Interviewer: The target is the ribosomal protein S18 acetylase RimI-like enzyme from Cellvibrionales.

Target sequence: MPEISFRPCHPRDVDRAVPLIYSSGPAAFDYVFCDCSEQQSLEFLRQAFVAGNSEFGYRQHTAALLDGTLVGVGAIRDATQNLAFTLSAFRSIASFYPPLAAMRTITRGLRAELVIQPPKSGVGVIYHLGVVPEYRGRGIGKKLLQKLLGRIHEKGLETAALDVAETNPRAKSLYKCMGFSEKHTRTTGLHSRFGRVPDHTHMELPLNSGKQPV

Starting binder: MSKREKYREKRRKEVEKILDILDKMLEEIEALVKEYRSKNGDDDDDDKEKIREKIREKVAIYLILAQLLIIEIHLEEEEEEEEEEEEEEEE

This is the structural model for those sequences.
């Protein structure tokens, strides 16, 4: 009987993981990372994934495996990483683009962060959640999400959070089933000739955040 | 809308205005790069050096403003108290 297992991502997962990461927000990735060609978002994500140190890096991502094959991916982050991830992302952008294109990409990234914001203190954010299309609807996404929630709880964080695009009502329904509640929706009109950032709803799930017995 | 939500919206709009300034600066840098390239080869090197100096100055200002915006965005994540909302509303 096939079983779902989990492990950290490795650089050699790039070919299977990056399309799944991209599938979590294709239009938003294209808005930020396509400066002169439609292929730049996936190419950037591949390079940043292998580099490993930013929010896009393999070190941040958990692989979901079915019979040894990577079928899902997801990541967590918290506020203690915000500065390091921003610096590493800038390094990845500077190494991938010519200087002017790098600056344009950074500006679009900062605009997108007004919609999909970095984690607040005490909050563990789940991001880049993707499952191979042929295996969607089989509970892989739910089990991966449960694994990531467990990781957030183990870190002692008070709240789990995520941002779900308006264009993904199926994911929103899953998160509600898992106990997440809507907190606010950030509206936006951000667009480029390659992509756009849809409105995002911030959802949270309170955890027992390390409260000390007294 | 709560006082905290009004404060966050004001700060978000201020950040958006600065991002608009950065976009204008990038348009200016792009125009200067095009001007630099249009002086083919062996033209006046003094003119090309003046354009290059203007580009350096604008890039430096861009980097400073971008760093300040990164700090501002991260500060918003840490500031959830009504104190700053009250300070902003004391006109």
């Amino acid at each position: 009987m096939p079983e779902i297992s989990f492990r950290p991502c490795h650089p050699r997962d790039v070919d299977r993981a990056v399309p799944l990461i991209y599938s979590s927000g294709p239009a938003a990735f294209d808005y930020v990372f396509c400066d002169c060609s439609e292929q730049q978002s996936l190419e950037f994500l591949r390079q940043a994934f292998v580099a490993g140190n930013s929010e896009f890096g393999y070190r941040q991502h958990t692989a979901a495996l079915l019979d040894g094959t990577l079928v899902g991916v997801g990541a967590i982050r918290d506020a203690t990483q915000n500065l390091a991830f921003t610096l590493s992302a800038f390094r990845s952008i500077a190494s991938f683009y010519p200087p002017l294109a790098a600056m344009r990409t950074i500006t679009r990234g900062l605009r997108a962060e007004l919609v999909i914001q970095p984690p607040k203190s005490g909050v563990g954010v789940i991001y880049h959640l993707g499952v191979v299309p042929e295996y969607r609807g089989r509970g892989i996404g739910k089990k991966l999400l449960q694994k990531l929630l467990g990781r957030i709880h183990e870190k002692g964080l008070e709240t789990a959070a995520l941002d779900v695009a308006e264009t993904n009502p199926r994911a929103k329904s899953l998160y509600k089933c898992m106990g997440f509640s809507e907190k606010h929706t950030r509206t936006t009109g951000l667009h480029s000739r390659f992509g756009r950032v849809p409105d995002h709803t911030h959802m949270e799930l309170p955890l027992n955040s390390g409260k000390q017995p007294v | 809308m709560s006082k905290r939500e009004k404060y966050r919206e004001k700060r978000r709009k201020e950040v958006e205005k600065i991002l608009d300034i950065l976009d204008k600066m990038l348009e200016e840098i792009e125009a200067l790069v095009k001007e630099y390239r249009s002086k083919n080869g062996d033209d006046d090197d003094d003119d090309k050096e003046k354009i290059r100096e203007k580009i350096r100055e604008k890039v430096a200002i861009y980097l400073i403003l971008a760093q300040l915006l990164i700090i501002e965005i991260h500060l918003e994540e840490e500031e959830e108290e009504e104190e700053e909302e009250e300070e902003e509303e004391e006109e």

Designer: All structures and binding outcomes here are computed predictions, not measurements.

Interviewer: The first variant is A66G/E77N. The binder's Ala66 grazes target Leu110, and its Glu77 rests against target Lys120. What happens?

Designer: The modelled interaction gets much weaker, so the starting binder remains the parent sequence. No reliable pose emerges. Glycine may destabilize the binder's second helix, though either substitution could be responsible.

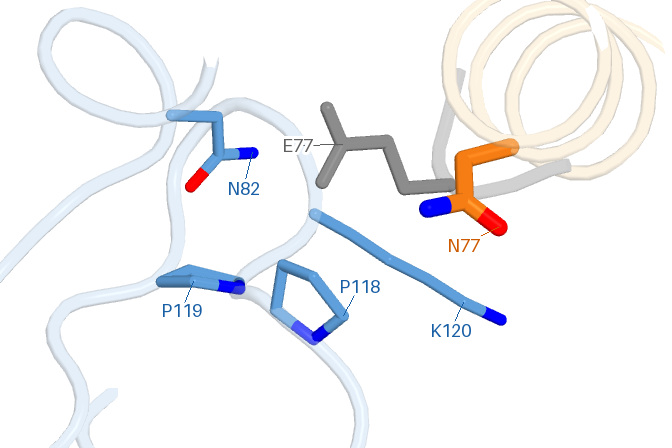
E77N beside target Asn82, Pro118 and Lys120, with the old side chain gray, the new one orange and target residues blue. These views use one predicted model apiece and draw its polar contacts as dashes; the description keeps to bonds found in a majority of the models.

Interviewer: What about L26V/E84Y? Leu26, in the first helix, lies against target Met103 and Arg104; Glu84, in the third, has no lasting contact.

Designer: This pair is expected to help and becomes the parent sequence. Val26 keeps target Met103, which binder Ile29 now also reaches, while Tyr84 stays unengaged. The smaller valine may let the helix settle closer.

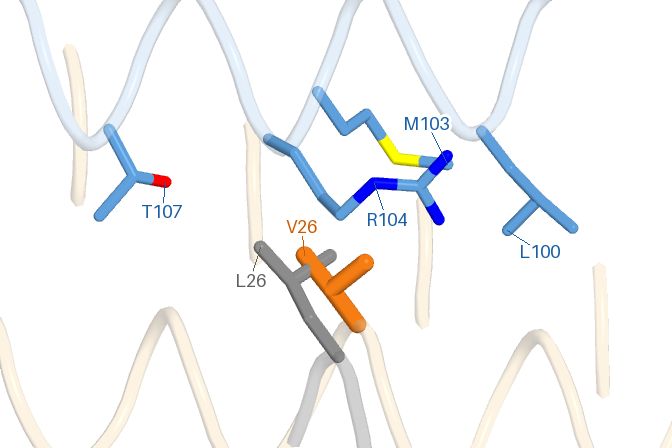
L26V with target Leu100, Met103, Arg104 and Thr107.

Interviewer: V15M/L19M changes two first-helix residues that touch target Leu114. Leu19 also meets target Leu110 and Arg111, with a backbone hydrogen bond to the latter.

Designer: Predicted binding weakens, and the pair is dropped. The methionines keep the same partners, so the contacts don't explain the loss.

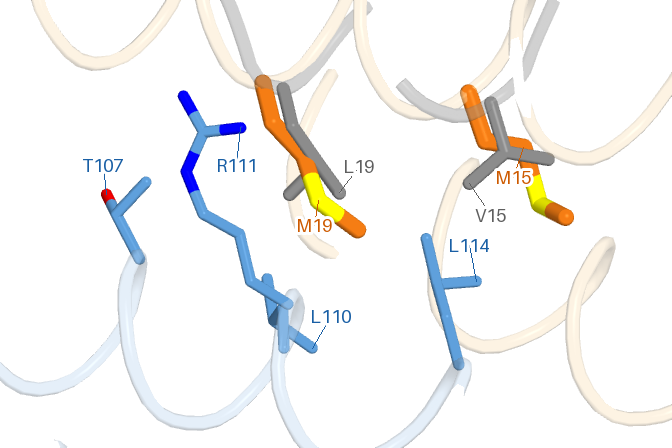
V15M/L19M with target Leu110, Arg111 and Leu114.

Interviewer: And V26M/Y62V? Both positions touch target Met103, and second-helix Tyr62 hydrogen-bonds to that residue's backbone and to target Thr107.

Designer: That is expected to hurt badly, and the binder can't be placed reliably. Valine lacks tyrosine's ring and hydroxyl, which probably removes an anchor, although Met26 could also crowd the site.

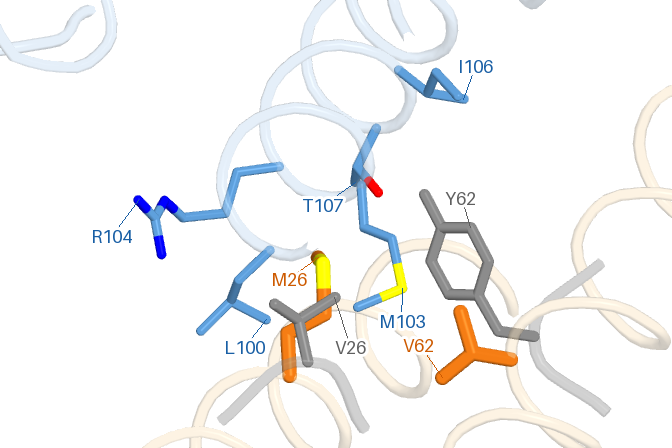
V26M/Y62V with target Met103, Arg104 and Thr107.

Interviewer: In D23A/I29L, first-helix Asp23 starts with a salt bridge to target Arg111, and Ile29 sits against target Leu100 and Met103.

Designer: The modelled interaction gets weaker. Ala23 only skims target Thr107 and Arg111, and Leu29 keeps just Met103. The lost bridge and packing plausibly outweigh a contact gained between binder Glu16 and target Leu114.

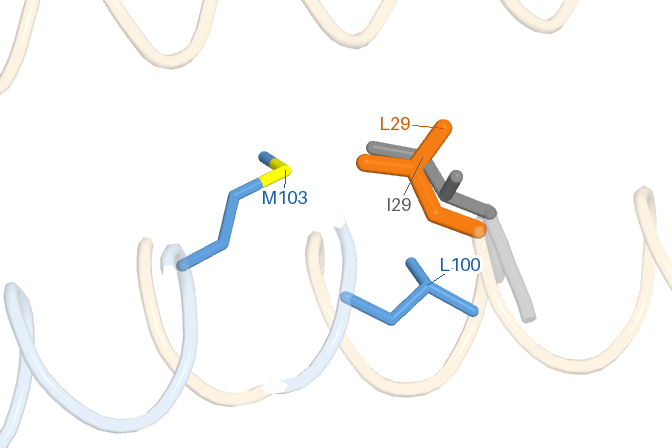
I29L with target Leu100 and Met103.

Interviewer: How does D20E/E76R fare? Asp20 also bridges to target Arg111, while Glu76, in a loop, brushes target Leu114 and Gln117.

Designer: Predicted binding falls sharply, although binder Val26 gains target Arg104. Glu20 loses the bridge despite keeping its charge, suggesting that length matters. Arg76 finds no stable partner, perhaps repelled by basic target residues nearby.

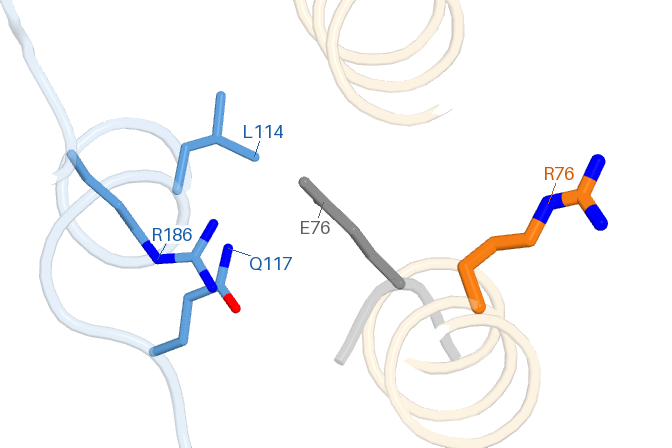
E76R with target Leu114, Gln117 and Arg186.

Interviewer: Take L19I/E77Q. Leu19 nestles among target Leu110, Arg111 and Leu114, and loop residue Glu77 currently touches target Gln117 and Lys120.

Designer: These are expected to hurt. Ile19 keeps the packing but loses the backbone hydrogen bond to target Arg111, possibly because it branches nearer the backbone. Gln77 merely grazes target Pro118, and packing gained elsewhere doesn't compensate.

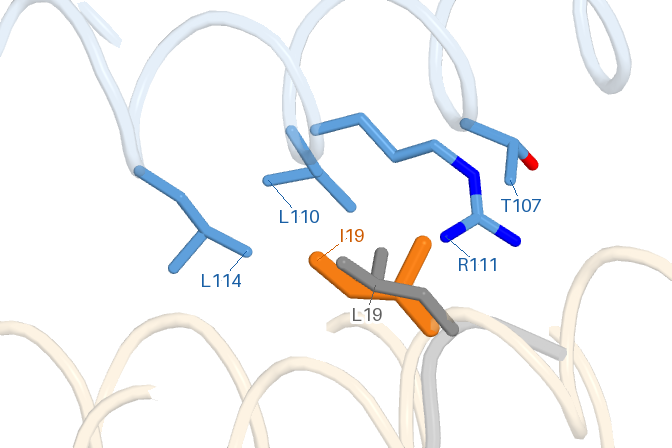
L19I with target Leu110, Arg111 and Leu114.

Interviewer: What about E35Q/I70V? First-helix Glu35 has no lasting contact; second-helix Ile70 meets target Thr86, Phe90 and Leu110.

Designer: The modelled interaction gets stronger, and both substitutions join the parent sequence. Val70 keeps target Thr86 and Phe90, while Gln35 remains unengaged. Binder Glu16 and Val59 pick up target Leu114 and Met103, respectively, so trimming the side chain may improve the overall seating.

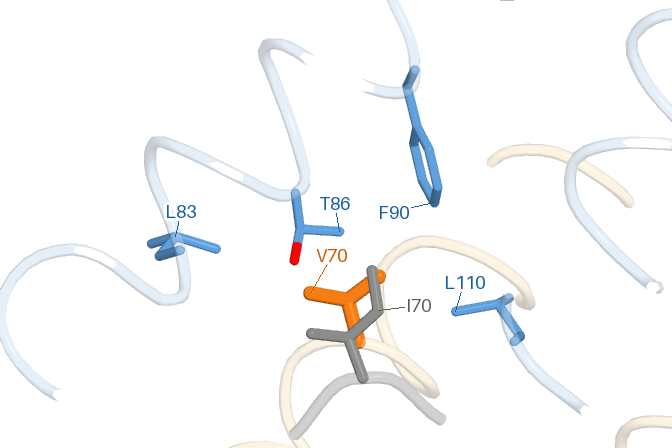
I70V with target Thr86, Phe90 and Leu110.

Interviewer: L19I/L22M revisits Leu19, with its hydrogen bond to target Arg111, and changes nearby Leu22, which skims target Thr107.

Designer: Binding is predicted to weaken. Met22 reaches target Leu110, but Ile19 again lacks that bond, and binder Arg12 loses its own to the target's Thr187 backbone. The repeat casts suspicion on isoleucine without isolating it.

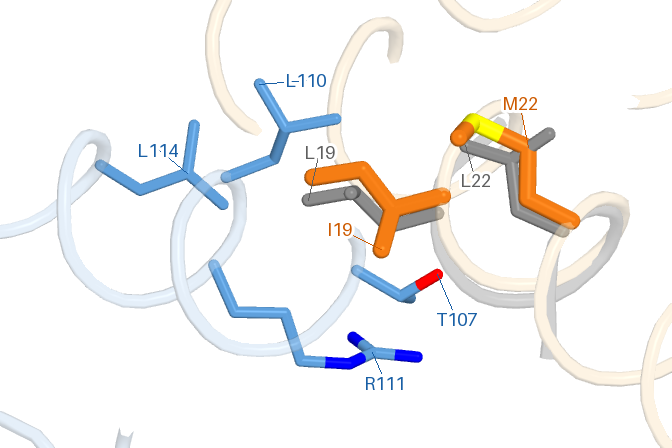
L19I/L22M with target Thr107, Leu110, Arg111 and Leu114.

Interviewer: And R4Y/L22N? Arg4, early in the first helix, sits near the target's similarly charged Lys120, and Leu22 lightly touches target Thr107.

Designer: The modelled interaction becomes far weaker. Tyr4 has no stable partner, Asn22 still skims Thr107, and binder Arg12 gains target Leu114, which explains little. Polar asparagine might disturb the binder's own helix packing.

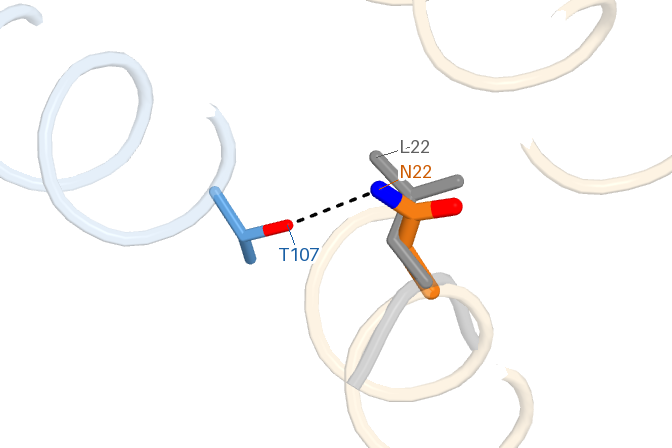
L22N with target Thr107.

Interviewer: D23Y/E77L replaces the aspartate bridging to target Arg111 and the glutamate resting on target Lys120.

Designer: It is expected to hurt greatly. Tyr23 only brushes target Thr107 and Arg111, and Leu77 disengages. Binder Arg12 and Leu19 lose their hydrogen bonds, and Val59 leaves target Met103. Removing acids from this basic surface probably loosens the wider interface.

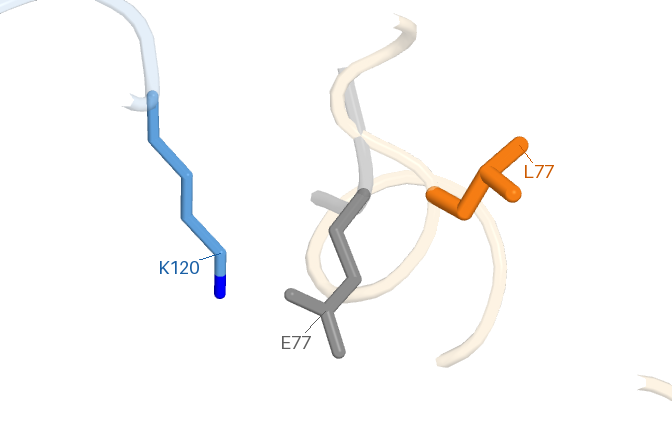
E77L with target Lys120.

Interviewer: What does D23H/Y62R do? Asp23 pairs with target Arg111, and Tyr62 hydrogen-bonds to target Met103 and Thr107.

Designer: Predicted binding is much weaker, and the pose changes. His23 now contacts target Asn82, Leu83, Thr86 and Pro118, while Arg62 meets target Leu110 and bridges to Glu113. These new contacts apparently can't replace the original anchors.

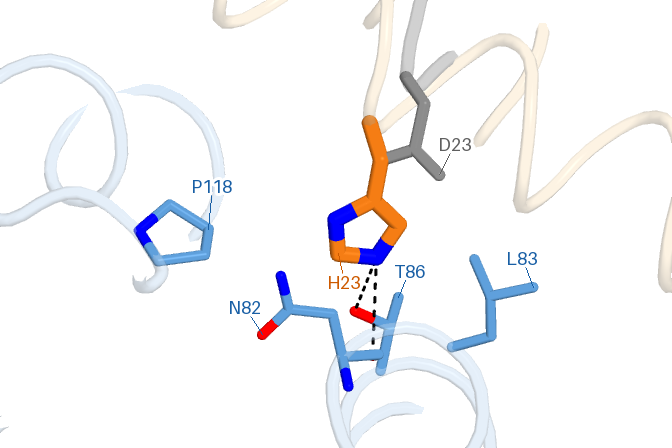
D23H with target Asn82, Leu83, Thr86 and Pro118, the old binder overlaid on the new pose.

Interviewer: Consider D23N/E30D. Asp23 bridges to target Arg111; Glu30, further along the helix, bridges to target Arg104 and touches Leu100.

Designer: The modelled interaction weakens greatly. Asn23 still hydrogen-bonds to Arg111 and Asp30 keeps Leu100, but both salt bridges vanish, as does binder Arg12's hydrogen bond. Charge at 23 and reach at 30 may both matter.

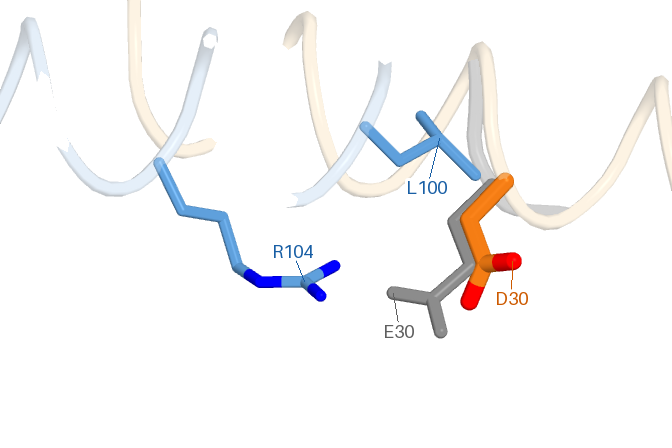
E30D with target Leu100 and Arg104.

Interviewer: How about R12Y/Y36E, both in the first helix? Arg12 bonds to the target's Thr187 backbone but lies near its positive Arg186. Tyr36 has no lasting contact.

Designer: This is expected to help and becomes the parent sequence. Tyr12 lies against target Leu114 and Gln117, Glu36 stays unengaged, and binder Glu76 gains a hydrogen bond to the target's Ser121 backbone. Trading charge repulsion for aromatic packing is a plausible reason.

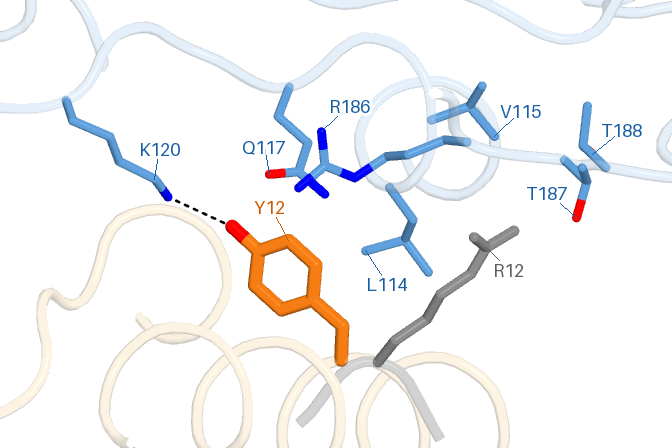
R12Y with target Leu114, Gln117, Arg186 and Thr187.

Interviewer: And D46G/E80D? Neither second-helix Asp46 nor third-helix Glu80 holds a target contact.

Designer: Predicted binding is essentially unchanged, so the parent sequence stays. Neither replacement engages the target, and binder Arg8 moving away from target Arg186 brings no evident benefit.

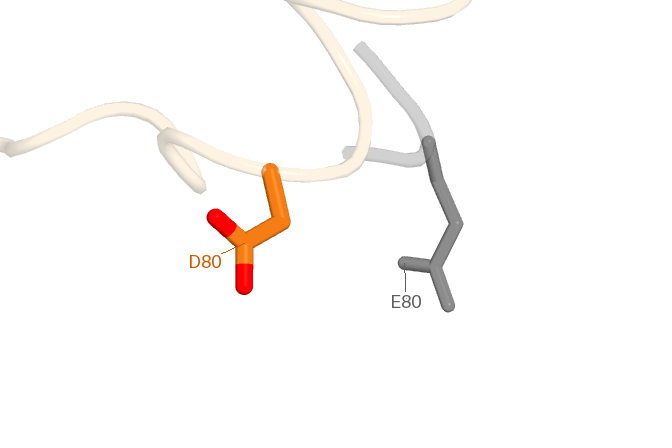
E80D, with the old binder overlaid on the new pose and no target residue close enough to draw.

Interviewer: Which design is best overall?

Designer: The one carrying R12Y/L26V/E35Q/Y36E/I70V/E84Y. Its modelled interaction is far stronger than the starting binder's, and its interface is confidently predicted. The substitutions arrived in pairs, so none earns sole credit.

Final sequence: MSKREKYREKRYKEVEKILDILDKMVEEIEALVKQERSKNGDDDDDDKEKIREKIREKVAIYLILAQLLVIEIHLEEEEEEEEYEEEEEEE

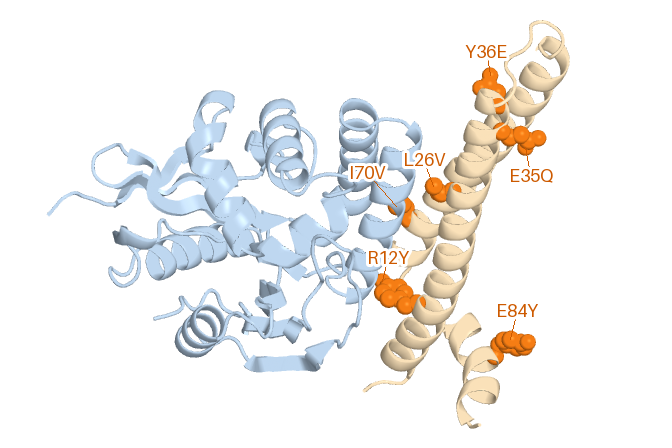
The final complex, with the target pale blue, the binder pale orange and the substituted side chains as orange spheres.

Interviewer: What does this target want from a binder?

Designer: The predictions favor acids matched to the target's arginines: Asp20 and Asp23 for Arg111, and the longer Glu30 for Arg104. Beside them, they favor binder Tyr12, Val15 and Leu19 packing around target Leu110 and Leu114, and binder Val26 and Ile29 against target Met103.

On the second helix, they favor Tyr62, hydrogen-bonding to target Met103 and Thr107, and compact Val70 against target Phe90. Binder Ile73 and His74 cover target Pro118, while loop residue Glu76 bonds to target Ser121.

With the caveat of paired substitutions, the predictions argue against removing the acids at binder positions 23, 76 and 77, changing acid length at 20 or 30, and replacing Leu19, Leu22 or Tyr62.